A protein surface that combines an exposed strand edge, nonpolar side chains and acidic groups poses a mixed chemical problem. A binder must satisfy backbone hydrogen bonds and cover hydrophobic surface without stranding a charge away from water. Here that surface belongs to a HalOD1 output domain-containing protein from Halostella, and the binder is a 91-residue miniprotein.

Target sequence, possibly one domain of the protein: MHSEGPVGVEIAKRIASIEDVDPTDLEPPLYDAIDLDALDAFLRSSHPDETTVEFRYEQYSITVDSAGDVRVDVPYDTASGSQSQKRQTSD

Starting binder: SPPPYNPDVKINIPLAKYLPKKGGKDSEKKIRRLVREGRDAFRSLLKIMSKEQLKKKLKENAEEQRKKEGYPKDDLDFFIKEVSKVIDSIN

Modelled complex:
């Protein structure tokens, strides 16, 4: 428990900024995708530098490293694949 | 309350910093130290995935790095054995 805030707060801020909402209004809640306290505890634990964890939340792929840096990406197949679907019962 | 497990979580731990590439004489000691120092980290990850998923992901990560960095196979096998013991011991 030191100078940097919980990783879940940073992730929520990044996604909420993209969606133009308050971080507390994210739907579904970010913790539905991953136990945020467990993730934060892992990243703060004794482990090799440059360790990363990647997980999915909705259309986003989220990568966090042991330095607390957060990257949010939209996987290419999510952005392009859903527009060309021929099957009527999917999605 | 804990959220559900996320089976799509990916973990990358850069083992090359901690394991000798050419089979050093102290390799088992370094591996035991790495695994012991990681117990709290493994406990945190077990809130995100099952024991079997964690073992699988750590084995895959270690095997990938062995192929890239040229670790002795015996060190990889010992690492997997020691990690599995620690993971199985966590309640």
């Amino acid at each position: 428990m030191h100078s940097e805030g919980p990783v879940g707060v940073e992730i929520a801020k990044r996604i909420a900024s993209i969606e133009d909402v308050d971080p507390t209004d994210l739907e579904p809640p970010l913790y539905d995708a991953i136990d945020l306290d467990a993730l934060d505890a892992f990243l703060r634990s004794s482990h090799p530098d440059e360790t990363t964890v990647e997980f999915r939340y909705e259309q986003y792929s989220i990568t966090v490293d042991s330095a607390g840096d957060v990257r949010v990406d939209v996987p290419y197949d999510t952005a392009s694949g859903s527009q060309s679907q021929k099957r009527q019962t999917s999605d | 309350s804990p959220p559900p497990y996320n089976p799509d979580v990916k973990i990358n731990i850069p083992l090359a910093k901690y394991l000798p590439k050419k089979g050093g004489k102290d390799s088992e000691k370094k591996i035991r130290r790495l695994v012991r120092e990681g117990r709290d980290a493994f406990r945190s990850l077990l809130k995100i995935m099952s024991k079997e998923q964690l073992k699988k992901k750590l084995k895959e990560n270690a095997e990938e790095q062995r192929k890239k960095e040229g670790y002795p196979k015996d060190d990889l096998d010992f690492f997997i054995k020691e990690v599995s013991k620690v993971i199985d011991s966590i309640n």

Every structure and outcome below is a model's prediction of the interface, and none comes from an experiment. Each candidate is compared with the template, the best design so far. At the outset, the binder's first strand pairs with target T52 and E54, while its first helix lies against target I34, A38, L39, A41 and F42.

The first candidate carries V9L and I11T, both in the binder's pairing strand. V9 grazes target I34 and V53 to F55, and I11 grazes target T52. By the score the candidate is far inferior, and the model cannot place it with confidence. Leucine loses valine's strand-favoring β-branch and threonine adds polarity, so either might unsettle the strand.

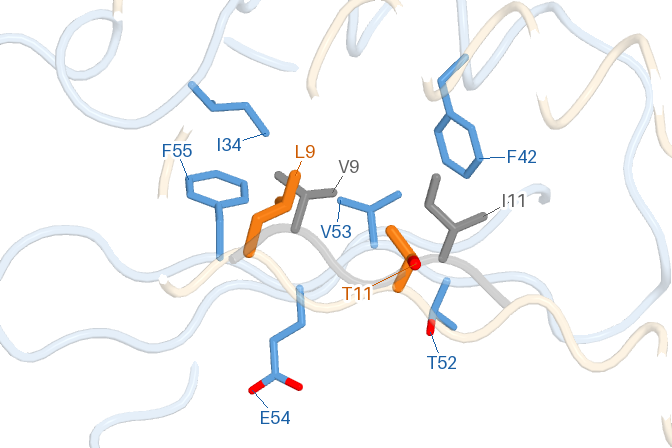
V9L and I11T near target I34, F42 and T52 to F55, with old side chains in gray, new ones in orange and target residues in blue. In every panel, a dashed line is a polar contact in that particular model; only those that persist from model to model count as bonds in the text.

Next come P4F, N12K and S44G. Binder P4 has no steady contact, N12 pairs with the backbone of target T52, and S44 rests on target A41 and F42. This combination scores as inferior. F4 finds no partner and K12 keeps the pairing, but G44 only brushes target F42 and S45. New contacts to target A41, S45 and R56 appear elsewhere. Glycine offers little packing and weakens helices, making it a plausible but unproven culprit.

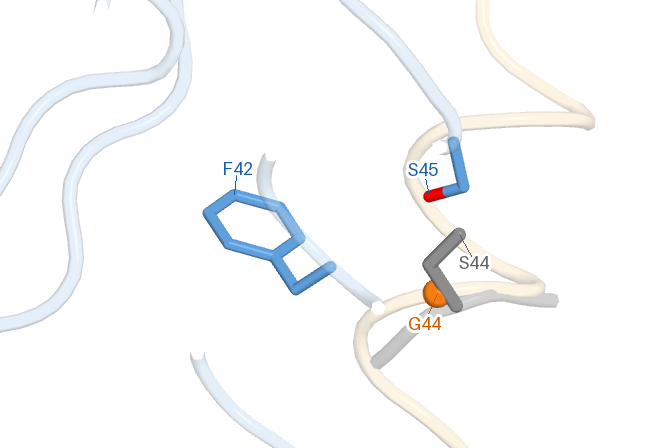
S44G beside target F42 and S45, with the old binder laid onto the new pose.

Another candidate combines D8Y, A41P and K57R. Binder D8 skims target E54, binder A41 lies against target F42, and K57 has no regular partner. The score rates it superior, and it becomes the template. Y8 packs against target R56, P41 retains the F42 contact, R57 stays free, and binder K17 gains a salt bridge to target D49. Replacing a carboxylate near E54 with a ring that can lie along arginine may help, although no mutation is tested alone.

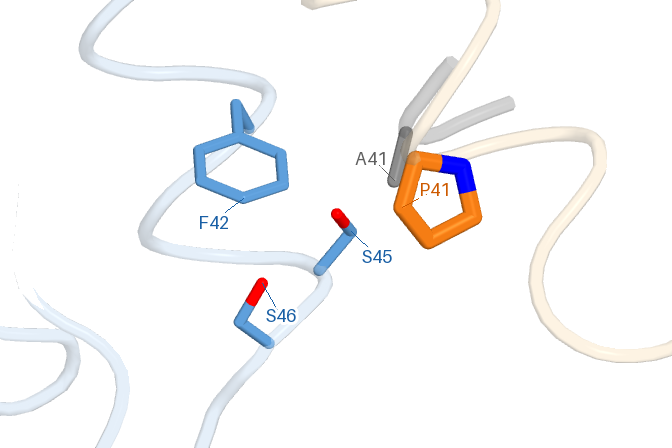
A41P in the binder, with target F42, S45 and S46.

K47M changes a single helix residue, a lysine that touches target A38. The result is far inferior by the score. M47 still touches A38, so the contacts do not explain the drop. Target D35 and D37 are nearby, and the positive charge may matter even without a steady salt bridge.

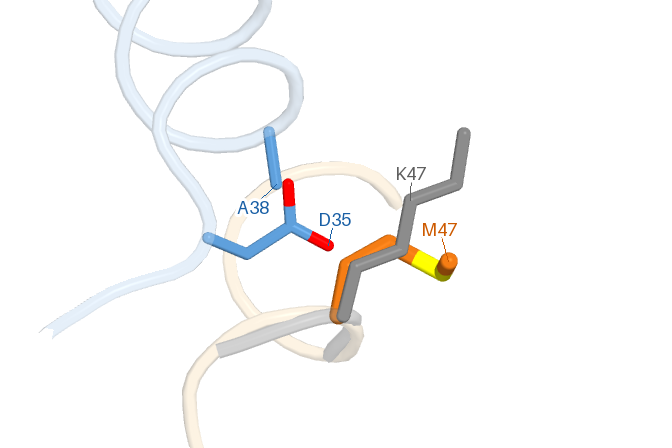
K47M near target D35 and A38.

Consider N6S, N12D and I48V together. Binder N6 hydrogen-bonds to the backbone of target A33 and R56, N12 pairs with target T52, and I48 sits against target I34, A38 and L39. The candidate proves far inferior, with no dependable pose. Serine and valine may be too short to maintain the old contacts, and aspartate adds negative charge beside an acidic target.

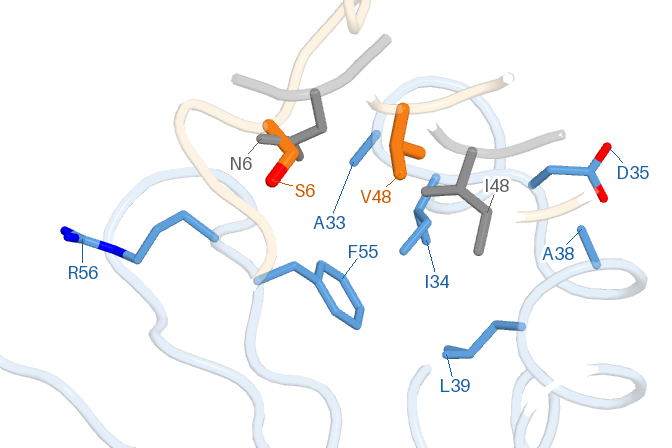
I48V and N6S among target A33, I34, D35, A38, L39, F55 and R56.

I48R alone alters the binder residue that covers target I34, A38 and L39. It scores as far inferior, and its placement is uncertain. Although acidic residues border this patch, the patch itself is nonpolar and probably cannot pay the cost of burying a charge.

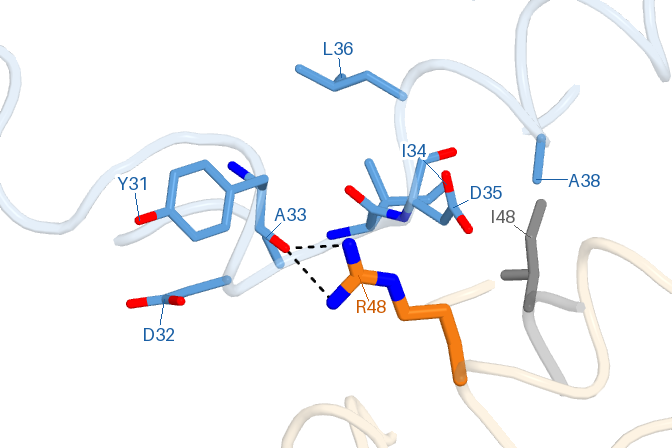
I48R beside target Y31 to L36 and A38.

V9L now appears with K10Y and K17L. Binder V9 lightly touches target I34 and the strand edge, K10 pairs with the backbone of target E54, and K17 bridges to target D49. The score marks this candidate far inferior. No reliable complex emerges. Two positive charges are gone, but V9L is shared with the first candidate and is also suspect.

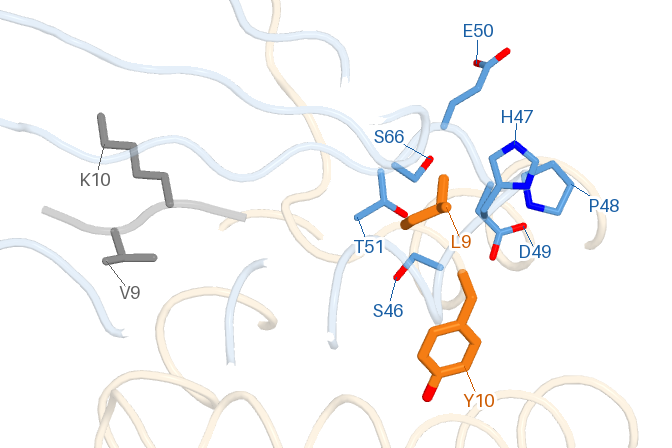
V9L and K10Y, with the variant laid onto the earlier pose and target S46 to T51 and S66 drawn.

The next set is N12Y, I13Y and K17N. In the template, N12 pairs with target T52, I13 contacts target F42, and K17 bridges to target D49. Far inferior by the score, the candidate has no trustworthy pose. Adjacent tyrosines might crowd the end of the strand, though their effects cannot be separated from that of K17N.

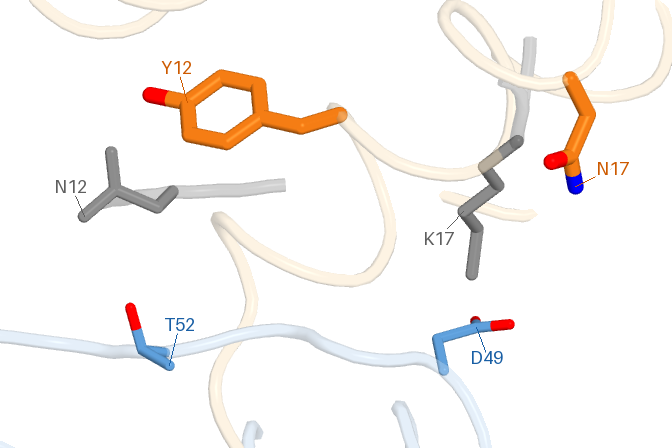
N12Y and K17N near target D49 and T52, with the variant laid onto the earlier pose.

P3N and S44L replace a proline that grazes target Y31 and a serine that rests on target A41 and F42. This pair is superior by the score and enters the template. N3 makes no steady contact, while L44 keeps serine's partners. Binder I48 shifts from target A38 and L39 toward D35. Leucine favors helices and offers more nonpolar surface to F42, which makes it the likelier contributor.

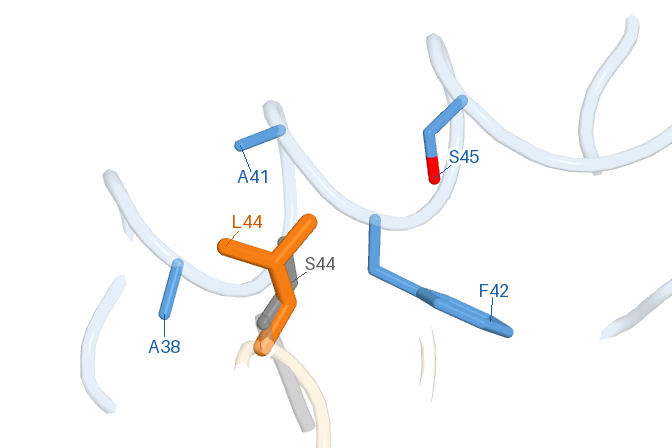
S44L facing target A38, A41, F42 and S45.

I13E and L45R both introduce charge. Binder I13 now brushes target F42 and T51, and L45 lies against F42. The candidate ranks as far inferior, and the model settles on no convincing arrangement. The exposed ring of F42 probably needs hydrocarbon neighbors, which charged groups replace poorly.

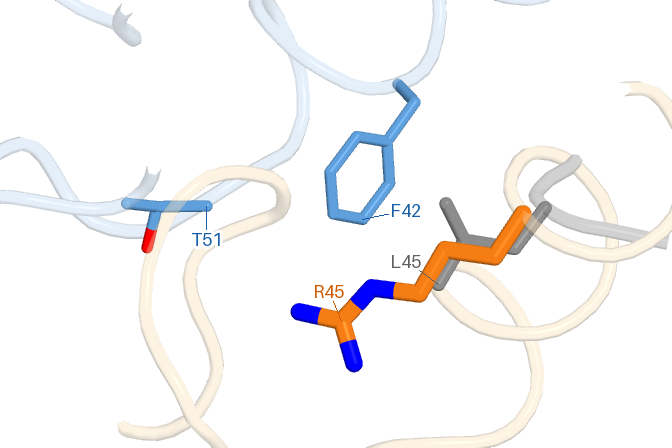
L45R near target F42 and T51, with the variant laid onto the earlier pose.

L34N changes a residue in the binder's first helix that has no steady target contact. The score finds it superior, so it is carried forward. N34 also stays clear of the target, yet binder I13 now packs against target F42, and P14 against target D49. The benefit appears indirect, perhaps a small adjustment of the binder's fold.

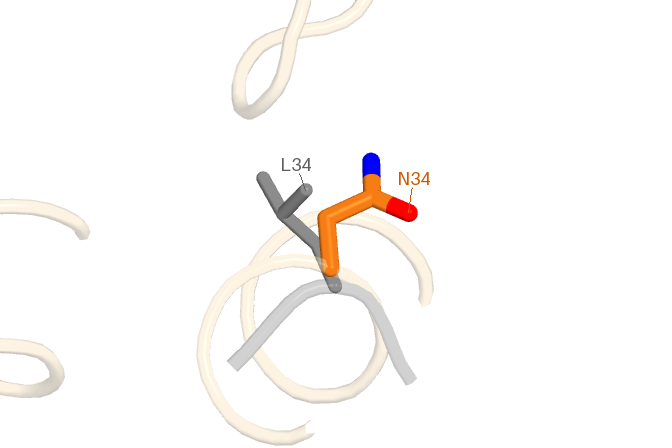
L34N, with no target residue close enough to be drawn.

The following candidate carries P4K, K10F and K47R. Binder P4 has no steady partner, K10 both pairs with and packs against target E54, and K47 touches target A38. It too is superior, and all three mutations join the template. K4 remains free, and F10 keeps only the backbone bond. R47 retains A38 and adds a salt bridge to target D35. Binder Y8 gains a backbone bond to target R56, I48 returns from D35 to target A38 and L39, and P14 leaves target D49. The new ion pair is an attractive explanation, consistent with K47M, but it is not isolated.

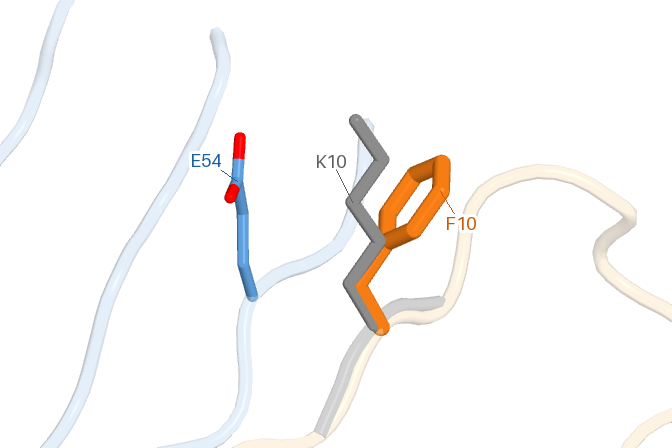
K10F beside target E54.

V9L returns with F10I and L44Q. Binder V9 skims target I34 and the strand edge, F10 pairs with target E54, and L44 covers target A41 and F42. By the score, the outcome is far inferior. The new residues keep those partners and I10 adds packing on E54, but Y8 loses its backbone bond to target R56 and I48 slips off target A38 and L39. Every candidate with V9L has fared poorly, hinting that leucine disturbs the strand's fit, though glutamine beside F42 could also be costly.

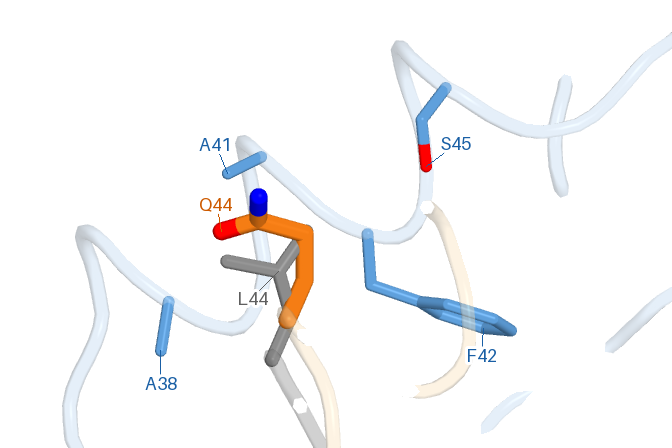
L44Q with target A38, A41, F42 and S45.

V9I, N12E and L44M come next. Binder V9 makes its light contacts around target I34, N12 pairs with target T52, and L44 lies on target A41 and F42. The candidate scores as inferior. I9 packs more firmly against I34, E12 keeps the pairing, and M44 also reaches target S45, but I48 again leaves target A38 and L39. Extra bulk may displace the helix, or E12 may be repelled by the acidic target.

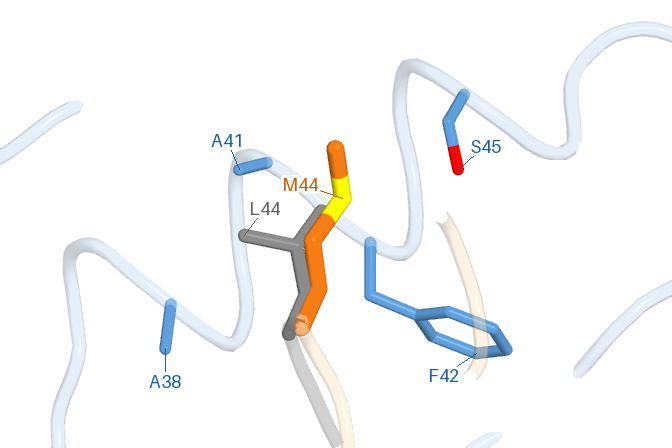
L44M alongside target A38, A41, F42 and S45.

L45Q changes only the binder's L45, which contacts target F42. The score is far inferior to the template's, and no pose is predicted with confidence. Glutamine is uncharged and roughly leucine's size, so polarity alone seems enough to spoil this position, whether at the interface or within the binder's fold.

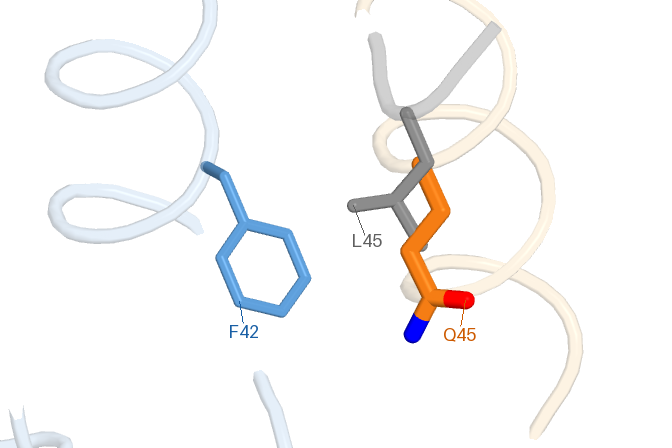
L45Q next to target F42.

Y8I, L45Y and R47V alter three contacts. Binder Y8 pairs with and packs against target R56, L45 touches target F42, and R47 lies on target A38 while bridging to D35. This candidate is far inferior and cannot be reliably positioned. Valine cannot form the salt bridge, and tyrosine may be too large or polar at position 45.

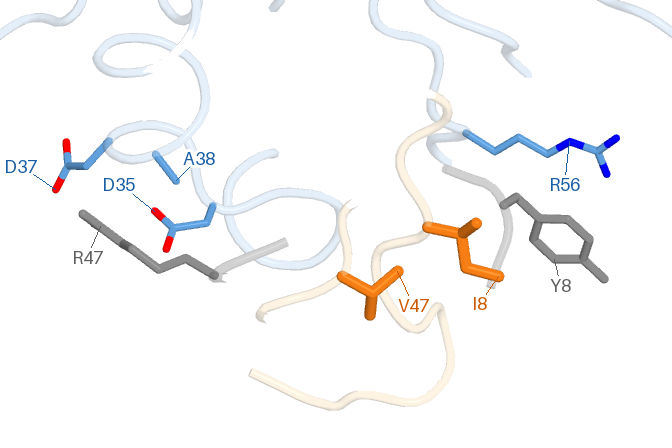
Y8I and R47V with target D35, D37, A38 and R56.

K17N, now on its own, replaces the binder lysine that bridges to target D49. The score is essentially unchanged, and the template keeps K17. N17 hydrogen-bonds to D49, which binder P14 also touches. A neutral polar partner apparently suffices, suggesting that the tyrosines caused the loss when K17N accompanied N12Y and I13Y.

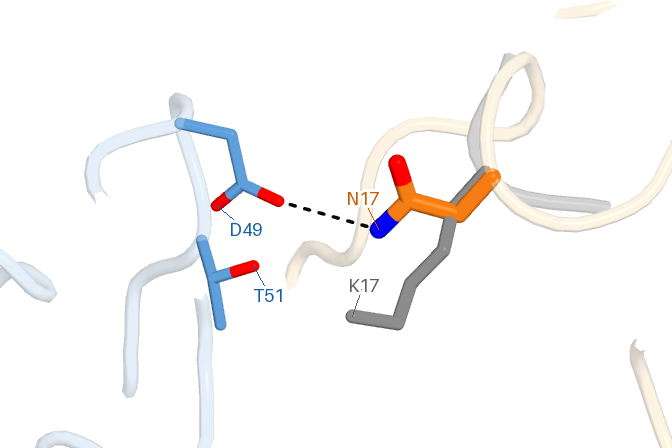
K17N near target D49 and T51.

N6L, P41L and R47F place nonpolar side chains at three sites. Binder N6 hydrogen-bonds to target A33 and R56, P41 meets target F42, and R47 contacts target A38 and D35. The score rates the candidate far inferior, and its pose is unresolved. L6 cannot make side-chain hydrogen bonds and F47 cannot form an ion pair, so lost polar contacts are a reasonable explanation. The effect of L41 is unknown.

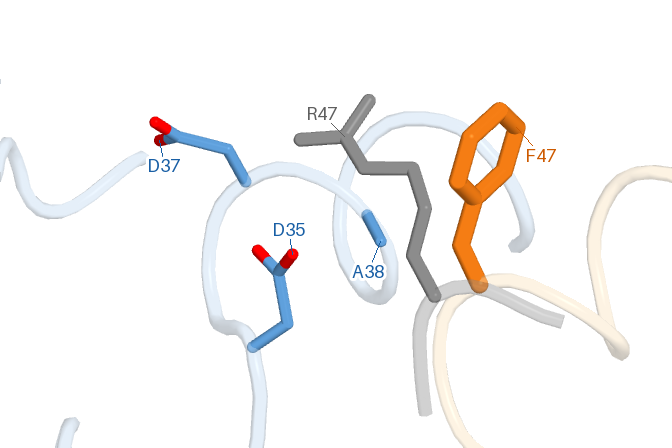
R47F beside target D35, D37 and A38.

The best design is therefore the template carrying P3N, P4K, D8Y, K10F, L34N, A41P, S44L, K47R and K57R. It is far superior to the start by the score, and its interface is predicted with confidence.

Final binder: SPNKYNPYVFINIPLAKYLPKKGGKDSEKKIRRNVREGRDPFRLLLRIMSKEQLKKRLKENAEEQRKKEGYPKDDLDFFIKEVSKVIDSIN

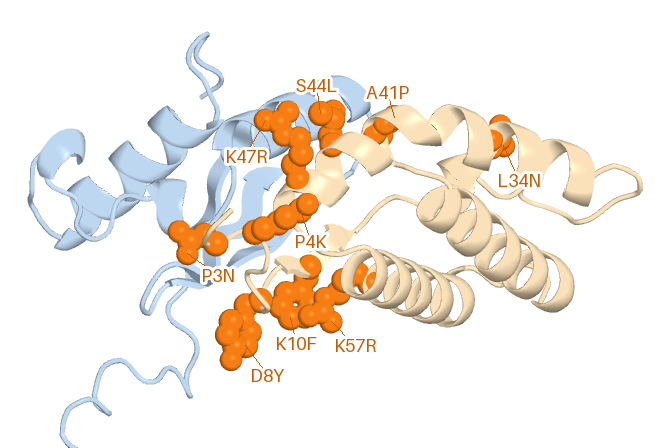
The final complex, with the target in pale blue, the binder in pale orange and side chains that differ from the start as orange spheres.

For this target, the predictions favor a strand and a helix working together. Binder Y8, F10 and N12 pair through their backbones with target R56, E54 and T52, with N6 adding hydrogen bonds and V9 best left as valine. Nonpolar I13, P41, L44 and L45 surround target F42, and I48 covers target I34, A38 and L39. At the acidic rim, the predictions favor a positive residue at binder position 47, near target D35, while position 17 accepts lysine or asparagine opposite target D49. The clearest things to avoid, each supported by a single mutation, are polarity at binder position 45, a charged arginine at 48 and loss of the charge at 47. Leucine at 9 also looks unfavorable, although it appears only alongside other mutations.